How do you grip a surface that mixes exposed hydrocarbon with charges of both signs? That is the problem posed by this site on an ATP-cone domain-containing protein from Clostridium, where helices and loops set leucines among glutamates and lysines. Covering a leucine is usually favorable, but covering a charge strips away water that something has to replace.

Target: MNIIKKTGRIEEFQTSKIRQSLLSASQEATEPLSDAELKLIEKEINNILSKLNKTETSSYEVFAICLNVLKELGFKAICKSYLEGSISF

Starting antibody Fv: VH: EVQLVESGGGLVQPGGSLKLSCAASGFTFSRYVMNWVRQAPGKGLEWVARIFPFTDPDDTYYADSVKDRFTISRDDSKNTAYLQMNNLKTEDTAVYYCARPLGPGGRYIKYWGQGTLVTVSS VL: QTVVTQEPSLTVSPGGTVTLTCGSSTGAVTTGHYANWVQQKPGQAPRGLIGSTNNRFSGTPARFSGSLLGGKAALTLSGVQPEDEAEYYCLLRENDIWVFGGGTKLTVL

Computed backbone of the complex, before any changes:
């Protein structure tokens, strides 16, 4: 699956590329994510993307999916931190 | 209503094996991290094992006291978690509780079953 | 190997206030330890009261509160009731390993 970046550039999407952003948000929320928790979040993101049945996504769509996954899994403080860290688009 | 019912406890000799079951209802089992916790007679609680709800290789975590002897597993089609206990020792004698976290992410332990007694004795 | 330490026993009068503490052998307890508090009454299964330091679960009476205090997790009961007589366990997470404290027996006299 490809991702359209904010600049309009097209790349191959990898959930590993959002891992550092998730770690940073968790540290700022003072609720650090473990490796197993990161795997759980990545799994849910990939599951949602696969159900969309699309060959392309965007940075904005992936961001919305991340927020939803964080909320549904019960990582509420991290979800807030992730949103606040990213709103300077 | 969240319900957790443990079964499979009993009397077993040292070196023996038992498999415990935790039947779950009242929630979407396949989304939740599940835990086993034990309590030896007259003693405190001891966390034993945890399993994440992954579709590919399960991530499982164990206390050092049971590592390499116990295996946690799950069958999401049966809404059931399992604890396979091998090479049992007298210090494994305890009530074994199945426990579910408040949210799917596994950070809080709120719901507990009534427990099943395992007695390891010659 | 992490050891989680709690007061073995505490006594409080009905209506009084008591604070139970929970320390880690590895250093100060932080929000990253996700301190849980579990209540167990004699002959009963445990029940969760508080998670993530201060998040009171639905059904936990408002007289129970959680905090960090002096590098330890703390459970404070304000306006203690006779039915609060129980054993209270602290549970900390370090690196996906969960460790229970030895428990505090709370006597209400």
């Amino acid at each position: 699956m490809n991702i359209i970046k904010k600049t309009g550039r097209i790349e191959e999407f990898q959930t590993s590329k959002i891992r550092q952003s998730l770690l940073s948000a968790s540290q700022e929320a003072t609720e650090p994510l473990s490796d197993a928790e990161l795997k759980l979040i990545e799994k849910e993101i990939n599951n949602i993307l696969s159900k969309l049945n699309k060959t392309e996504t965007s940075s904005y769509e992936v961001f919305a999916i991340c927020l939803n996954v964080l909320k549904e899994l019960g990582f509420k403080a991290i979800c807030k931190s992730y949103l606040e860290g990213s709103i300077s688009f | 209503e969240v319900q957790l019912v443990e079964s499979g406890g009993g009397l077993v000799q040292p070196g023996g094996s038992l498999k415990l079951s935790c039947a779950a209802s009242g929630f979407t089992f396949s989304r939740y991290v599940m835990n086993w916790v034990r309590q030896a007679p007259g003693k405190g609680l001891e966390w034993v094992a945890r399993i994440f709800p992954f579709t590919d290789p399960d991530d499982t975590y164990y206390a050092d006291s049971v590592k390499d002897r116990f295996t946690i597993s799950r069958d999401d089609s049966k809404n059931t978690a399992y604890l396979q206990m091998n090479n049992l020792k007298t210090e494994d004698t305890a009530v074994y509780y199945c426990a579910r976290p408040l949210g799917p992410g596994g950070r809080y332990i709120k719901y507990w079953g009534q427990g099943t007694l395992v007695t390891v004795s010659s | 190997q992490t050891v989680v330490t709690q007061e073995p026993s505490l006594t409080v009068s009905p209506g009084g206030t008591v604070t139970l503490t929970c320390g880690s052998s590895t250093g100060a307890v932080t929000t990253g330890h996700y301190a849980n508090w579990v209540q167990q009454k004699p002959g009963q299964a445990p029940r969760g009261l508080i998670g993530s330091t201060n998040n009171r679960f639905s059904g936990t009476p408002a007289r129970f509160s959680g905090s960090l205090l002096g590098g330890k997790a703390a459970l404070t009961l304000s306006g203690v009731q006779p039915e609060d007589e129980a054993e209270y366990y602290c549970l900390l997470r370090e690196n996906d390993i969960w460790v229970f404290g030895g428990g505090t027996k709370l006597t209400v006299l």

Numbering is sequential along each chain. Antibody residues are marked VH or VL, and unmarked residues belong to the target. All structures and binding effects here are predictions, so experiments might tell a different story. Each mutant is built on, and compared with, the best design so far, called the template.

## Mutant 1: VH 54

VH F54→Y is predicted to bind worse. The phenylalanine, in CDR-H2, lies against K39, L40 and K43 on a target helix. Tyrosine adds only a hydroxyl, but the mutant has no reliable modelled pose, which leaves the cause unclear.

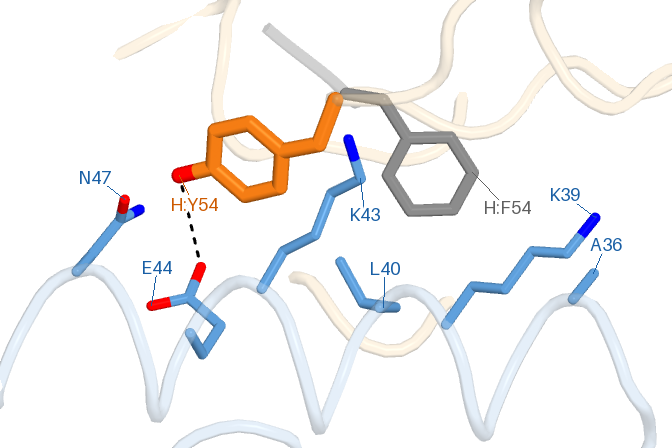
VH F54→Y near K39, L40, K43 and E44, with the old side chain gray, the new one orange and target residues blue. In every panel, a dashed line is a polar contact in that particular model; a bond that most other predictions lack is treated as absent in the text.

## Mutant 2: VH 54 and 105

VH F54→D + VH G105→K is also predicted to bind worse. One substitution replaces the packing ring with a short acid. The other adds a long side chain to a CDR-H3 glycine whose backbone hydrogen-bonds to that of L73. The resulting complex is uncertain, and either change could be responsible.

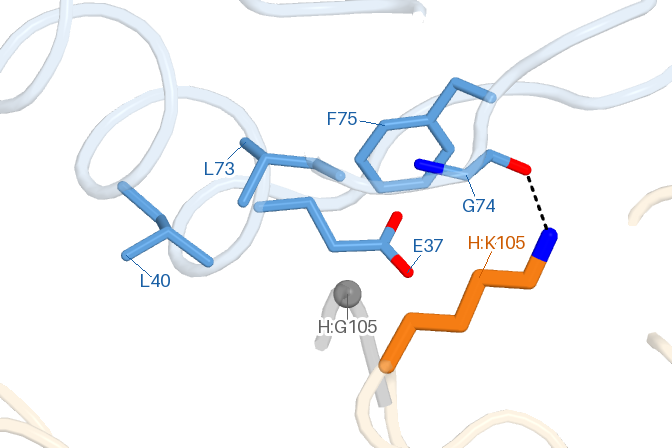
VH G105→K with E37, L40, L73 and F75.

## Mutant 3: VH 53

With VH P53→I, the antibody is predicted to bind worse. This CDR-H2 proline rests on L40, and its backbone hydrogen-bonds to K43. Its rigid ring may help shape the loop, though isoleucine cannot be placed well enough to check.

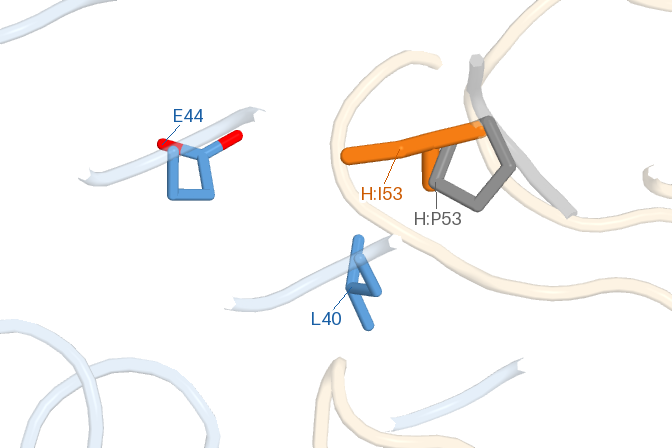
VH P53→I beside L40 and E44.

## Mutant 4: VH 54

VH F54→I is predicted to bind about as well as the template, which stays unchanged. Isoleucine keeps the packing on K39 and L40 and gives up K43. In this setting, a branched hydrophobic side chain seems able to stand in for the ring.

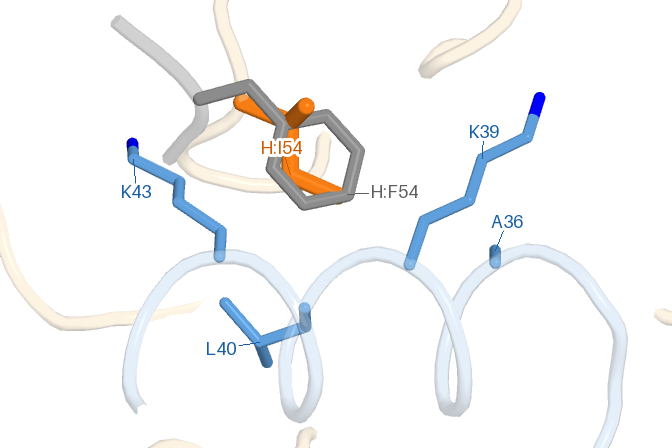
VH F54→I with A36, K39, L40 and K43.

## Mutant 5: VH 107

The VH R107→M mutant is predicted to bind worse. This CDR-H3 arginine forms salt bridges with E31 and E37, hydrogen-bonds to the backbone of E31 and P32, and leans on F75. Methionine's placement is uncertain, but it lacks the charge and hydrogen-bond donors that this acidic patch probably needs.

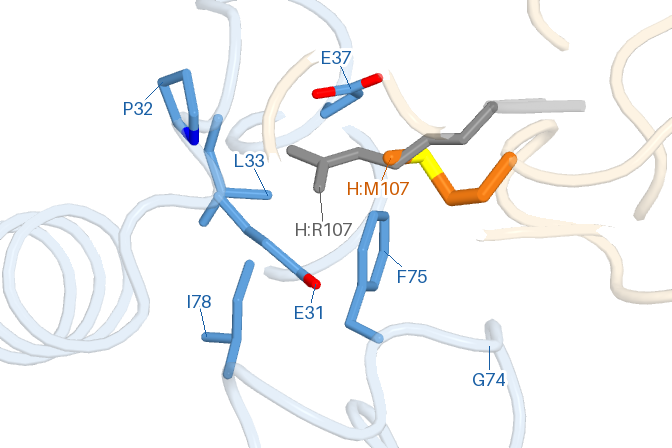
VH R107→M among E31, P32, E37 and F75.

## Mutant 6: VH 54

On its own, VH F54→D is predicted to bind worse. No dependable pose emerges, but aspartate is presumably a poor replacement for a ring covering L40 and the flanking lysines. It does harm even without its partner from mutant 2.

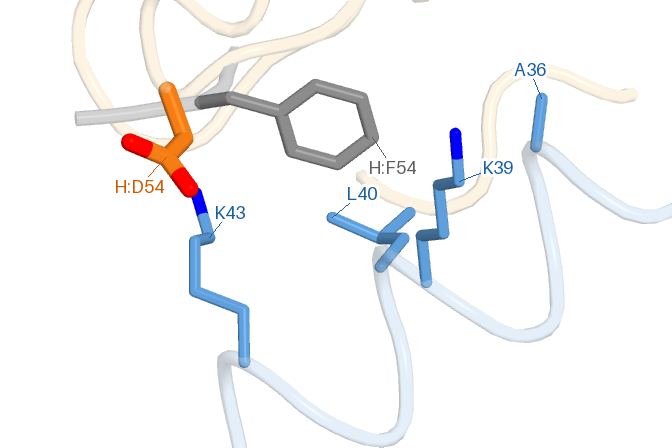
VH F54→D with A36, K39, L40 and K43.

## Mutant 7: VH 104

VH P104→R is predicted to bind better and becomes the template. Proline at this CDR-H3 position touches only L73. Arginine keeps that packing and adds a salt bridge to E44, plausibly because its hydrocarbon stem and charged tip suit a leucine with acids nearby.

Other contacts shift too. VH R107 now packs against E37, while VH R31 loses its salt bridge to E72, VH P53 its hydrogen bond to K43, and VH F54 its contact with K39.

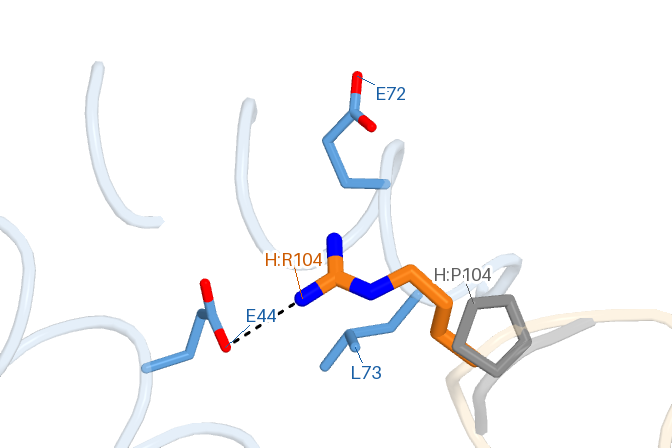
VH P104→R with E44, E72 and L73.

## Mutant 8: VH 104

VH R104→E is predicted to bind far worse. The arginine pairs with E44 while resting on L73, and reversing its charge likely turns attraction into repulsion. The mutant's structure is too uncertain to show this directly.

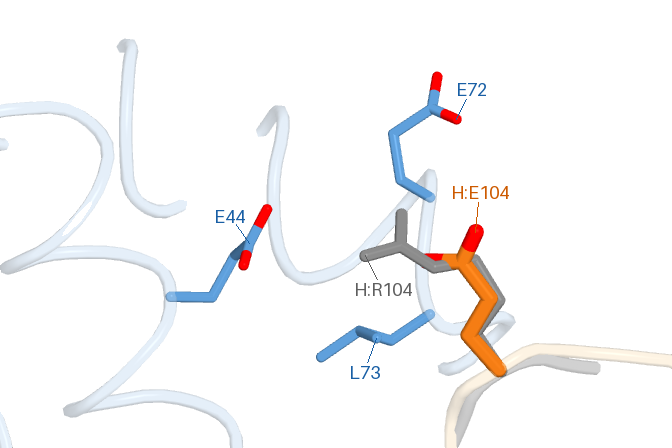
VH R104→E with E44, E72 and L73.

## Mutant 9: VH 54

On the current template, VH F54→D is again predicted to bind worse. The phenylalanine now lies against E44, and aspartate replaces that packing with a negative charge close to the glutamate. Repulsion probably adds to the cost of losing the ring.

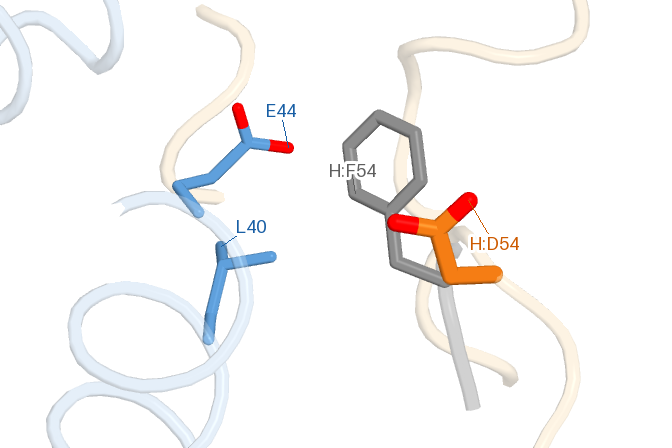
VH F54→D beside L40 and E44.

## Mutant 10: VL 96

With VL D96→G, the design is predicted to bind far worse. This CDR-L3 aspartate hydrogen-bonds to S34, just before a target helix begins. Glycine removes the bonding side chain and may also loosen the loop, although no trustworthy pose is available to separate those effects.

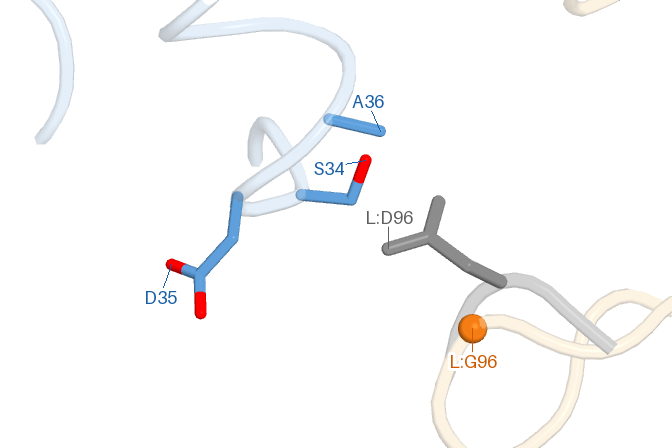
VL D96→G laid onto the template's pose, near S34, D35 and A36.

## Mutant 11: VL 33

VL H33→N leaves predicted binding about the same and is not carried forward. Neither residue makes a lasting contact with the target, so this CDR-L1 side chain appears to contribute little directly.

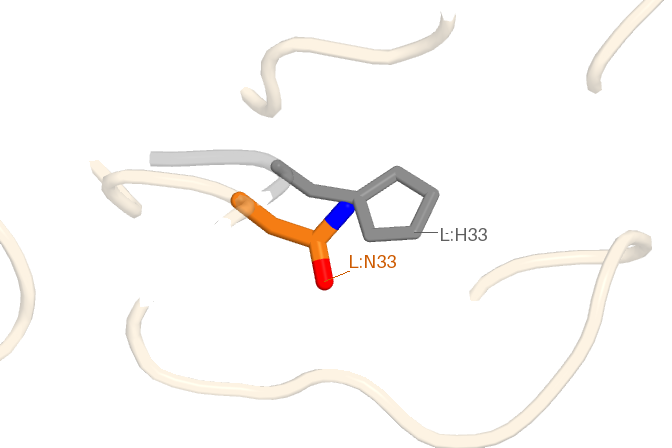
VL H33→N, with no target residue close enough to draw.

## Mutant 12: VH 54

VH F54→Y is now predicted to bind better, and it joins the template. Where phenylalanine touches only E44, tyrosine packs against L40, K43 and E44. It also hydrogen-bonds to E44 and, through its backbone, to K43.

The same substitution is unfavorable in mutant 1, and the two backgrounds differ only by VH P104→R. That arginine may reposition the interface so that the hydroxyl finds a partner.

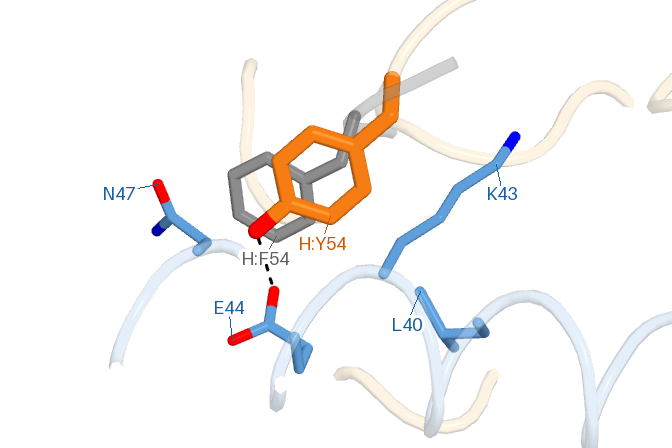
VH F54→Y with L40, K43, E44 and N47.

## Mutant 13: VH 105

The VH G105→M mutant is predicted to bind far worse. Glycine brings its backbone close enough to hydrogen-bond with that of L73. A large side chain may block this approach or distort the loop, which would fit mutant 2 as well, but the new geometry is unresolved.

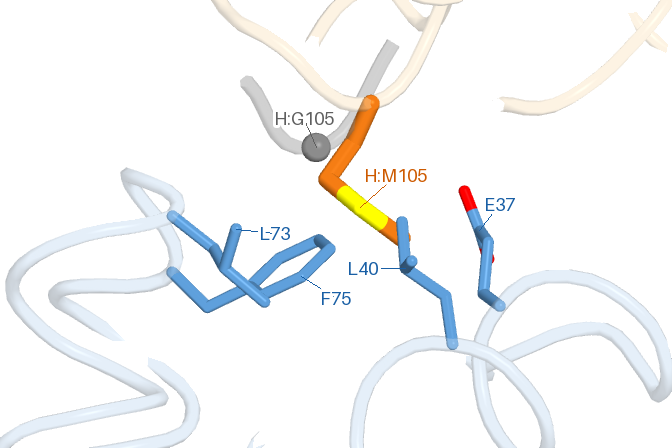
VH G105→M with E37, L40, L73 and F75.

## Mutant 14: VH 59 and 107

VH D59→E + VH R107→L is predicted to bind far worse, with no reliable pose. The first substitution lengthens a CDR-H2 acid paired with K43. The second removes the arginine's polar network with E31, P32 and E37. Mutant 5 makes the arginine a reasonable suspect, but both changes may contribute.

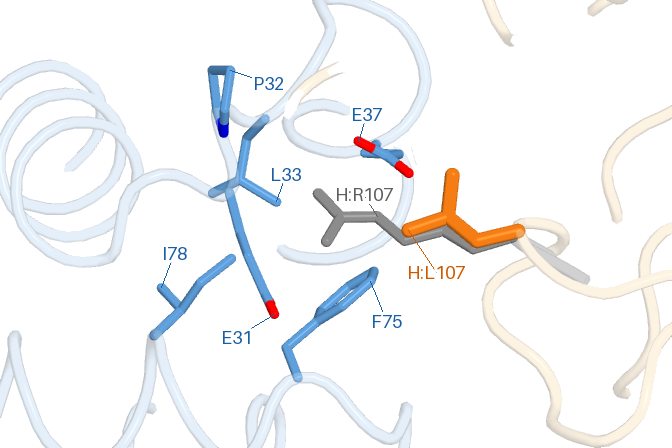
VH R107→L laid onto the template's pose, near E31, P32, E37 and F75.

## Mutant 15: VL 34 and 94

VL Y34→L + VL E94→D is predicted to bind better, and both substitutions enter the template. In CDR-L1, leucine keeps tyrosine's packing on E31 but drops its hydrogen bonds to the backbone of E31 and P32. Meanwhile, VL S52 gains a hydrogen bond to E31. Neither acid at VL 94, in CDR-L3, touches the target consistently. These contacts do not clearly explain the gain, and neither substitution can claim it alone.

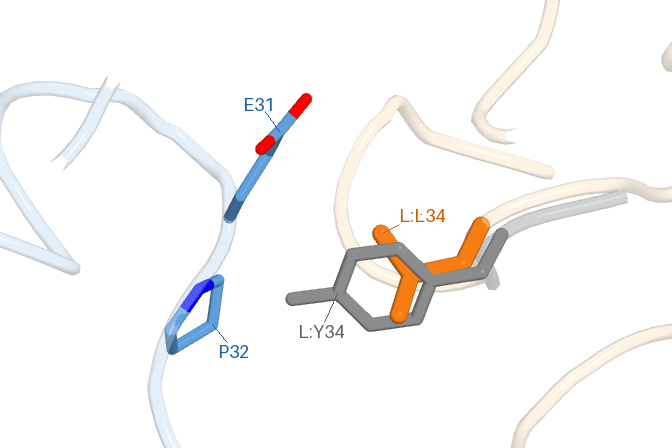
VL Y34→L beside E31 and P32.

## Mutant 16: VH 104 and VL 31

With VH R104→E + VL T31→G, the antibody is predicted to bind worse. Glutamate still rests on L73 but loses the arginine's salt bridges, which in this template reach E44 and E72. In CDR-L1, threonine hydrogen-bonds to the side chain and backbone of T30, whereas glycine only grazes it. VH D59 also loses its salt bridge to K39. Mutant 8 points toward the charge reversal, leaving the threonine's share unknown.

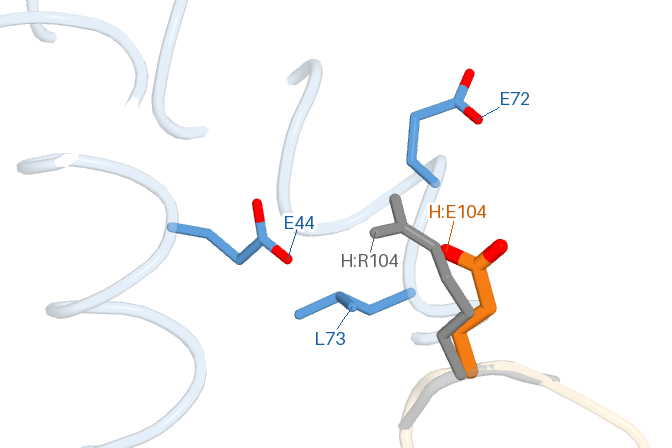
VH R104→E with E44, E72 and L73.

## Mutant 17: VH 54

VH Y54→F is predicted to bind about equally well, so the template keeps tyrosine. Phenylalanine loses the hydrogen bond to E44 but preserves the packing on L40, K43 and E44. This suggests that the gain in mutant 12 owes more to how the ring sits than to the hydroxyl's bond itself.

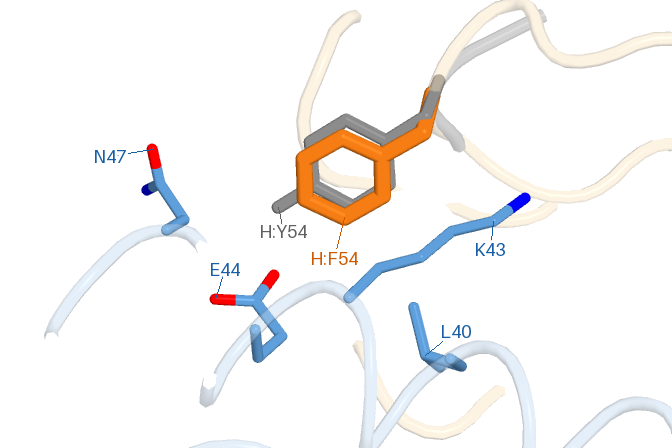
VH Y54→F with L40, K43, E44 and N47.

## What this target wants

The best design overall is mutant 15, carrying VH F54→Y + VH P104→R + VL Y34→L + VL E94→D. It is predicted to bind far better than the start, with moderate confidence in the modelled interface.

Final design: VH: EVQLVESGGGLVQPGGSLKLSCAASGFTFSRYVMNWVRQAPGKGLEWVARIFPYTDPDDTYYADSVKDRFTISRDDSKNTAYLQMNNLKTEDTAVYYCARPLGRGGRYIKYWGQGTLVTVSS VL: QTVVTQEPSLTVSPGGTVTLTCGSSTGAVTTGHLANWVQQKPGQAPRGLIGSTNNRFSGTPARFSGSLLGGKAALTLSGVQPEDEAEYYCLLRDNDIWVFGGGTKLTVL

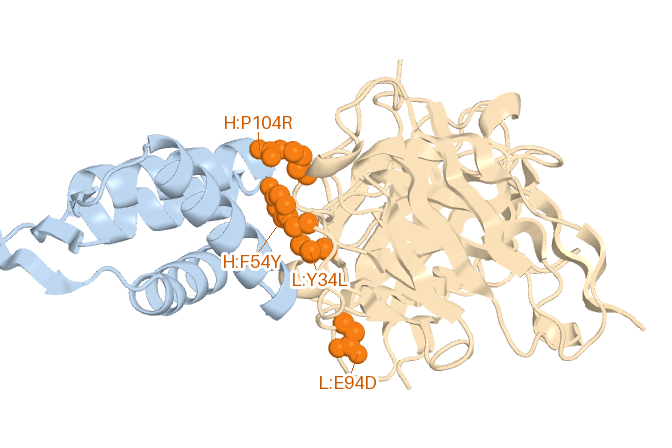
The final complex, with the target pale blue, the antibody pale orange and side chains that differ from the start as orange spheres.

The predictions favor long, positive side chains facing the target's glutamates. VH R104 pairs with E44 and E72, and VH R107 with E31 and E37, while each also packs against a hydrophobic residue. Between them, glycine at VH 105 meets the backbone of L73. Aspartate is favored at VL 96, where it bonds to S34.

VH 54 appears to need hydrophobic bulk over L40, with the choice of side chain depending on the rest of the design. Leucine at VL 34 and aspartate at VL 94 are supported only as a pair. The model also places VH F52 and VH Y61 on A36, VH D56 and VH D59 against K43, and VL R93 against E37, though no mutant isolates their roles.

The predictions argue against acids at VH 54 or VH 104, bulk at VH 105, and hydrophobic replacements for VH R107. They also disfavor swapping VH P53 for isoleucine or stripping the side chain from VL D96.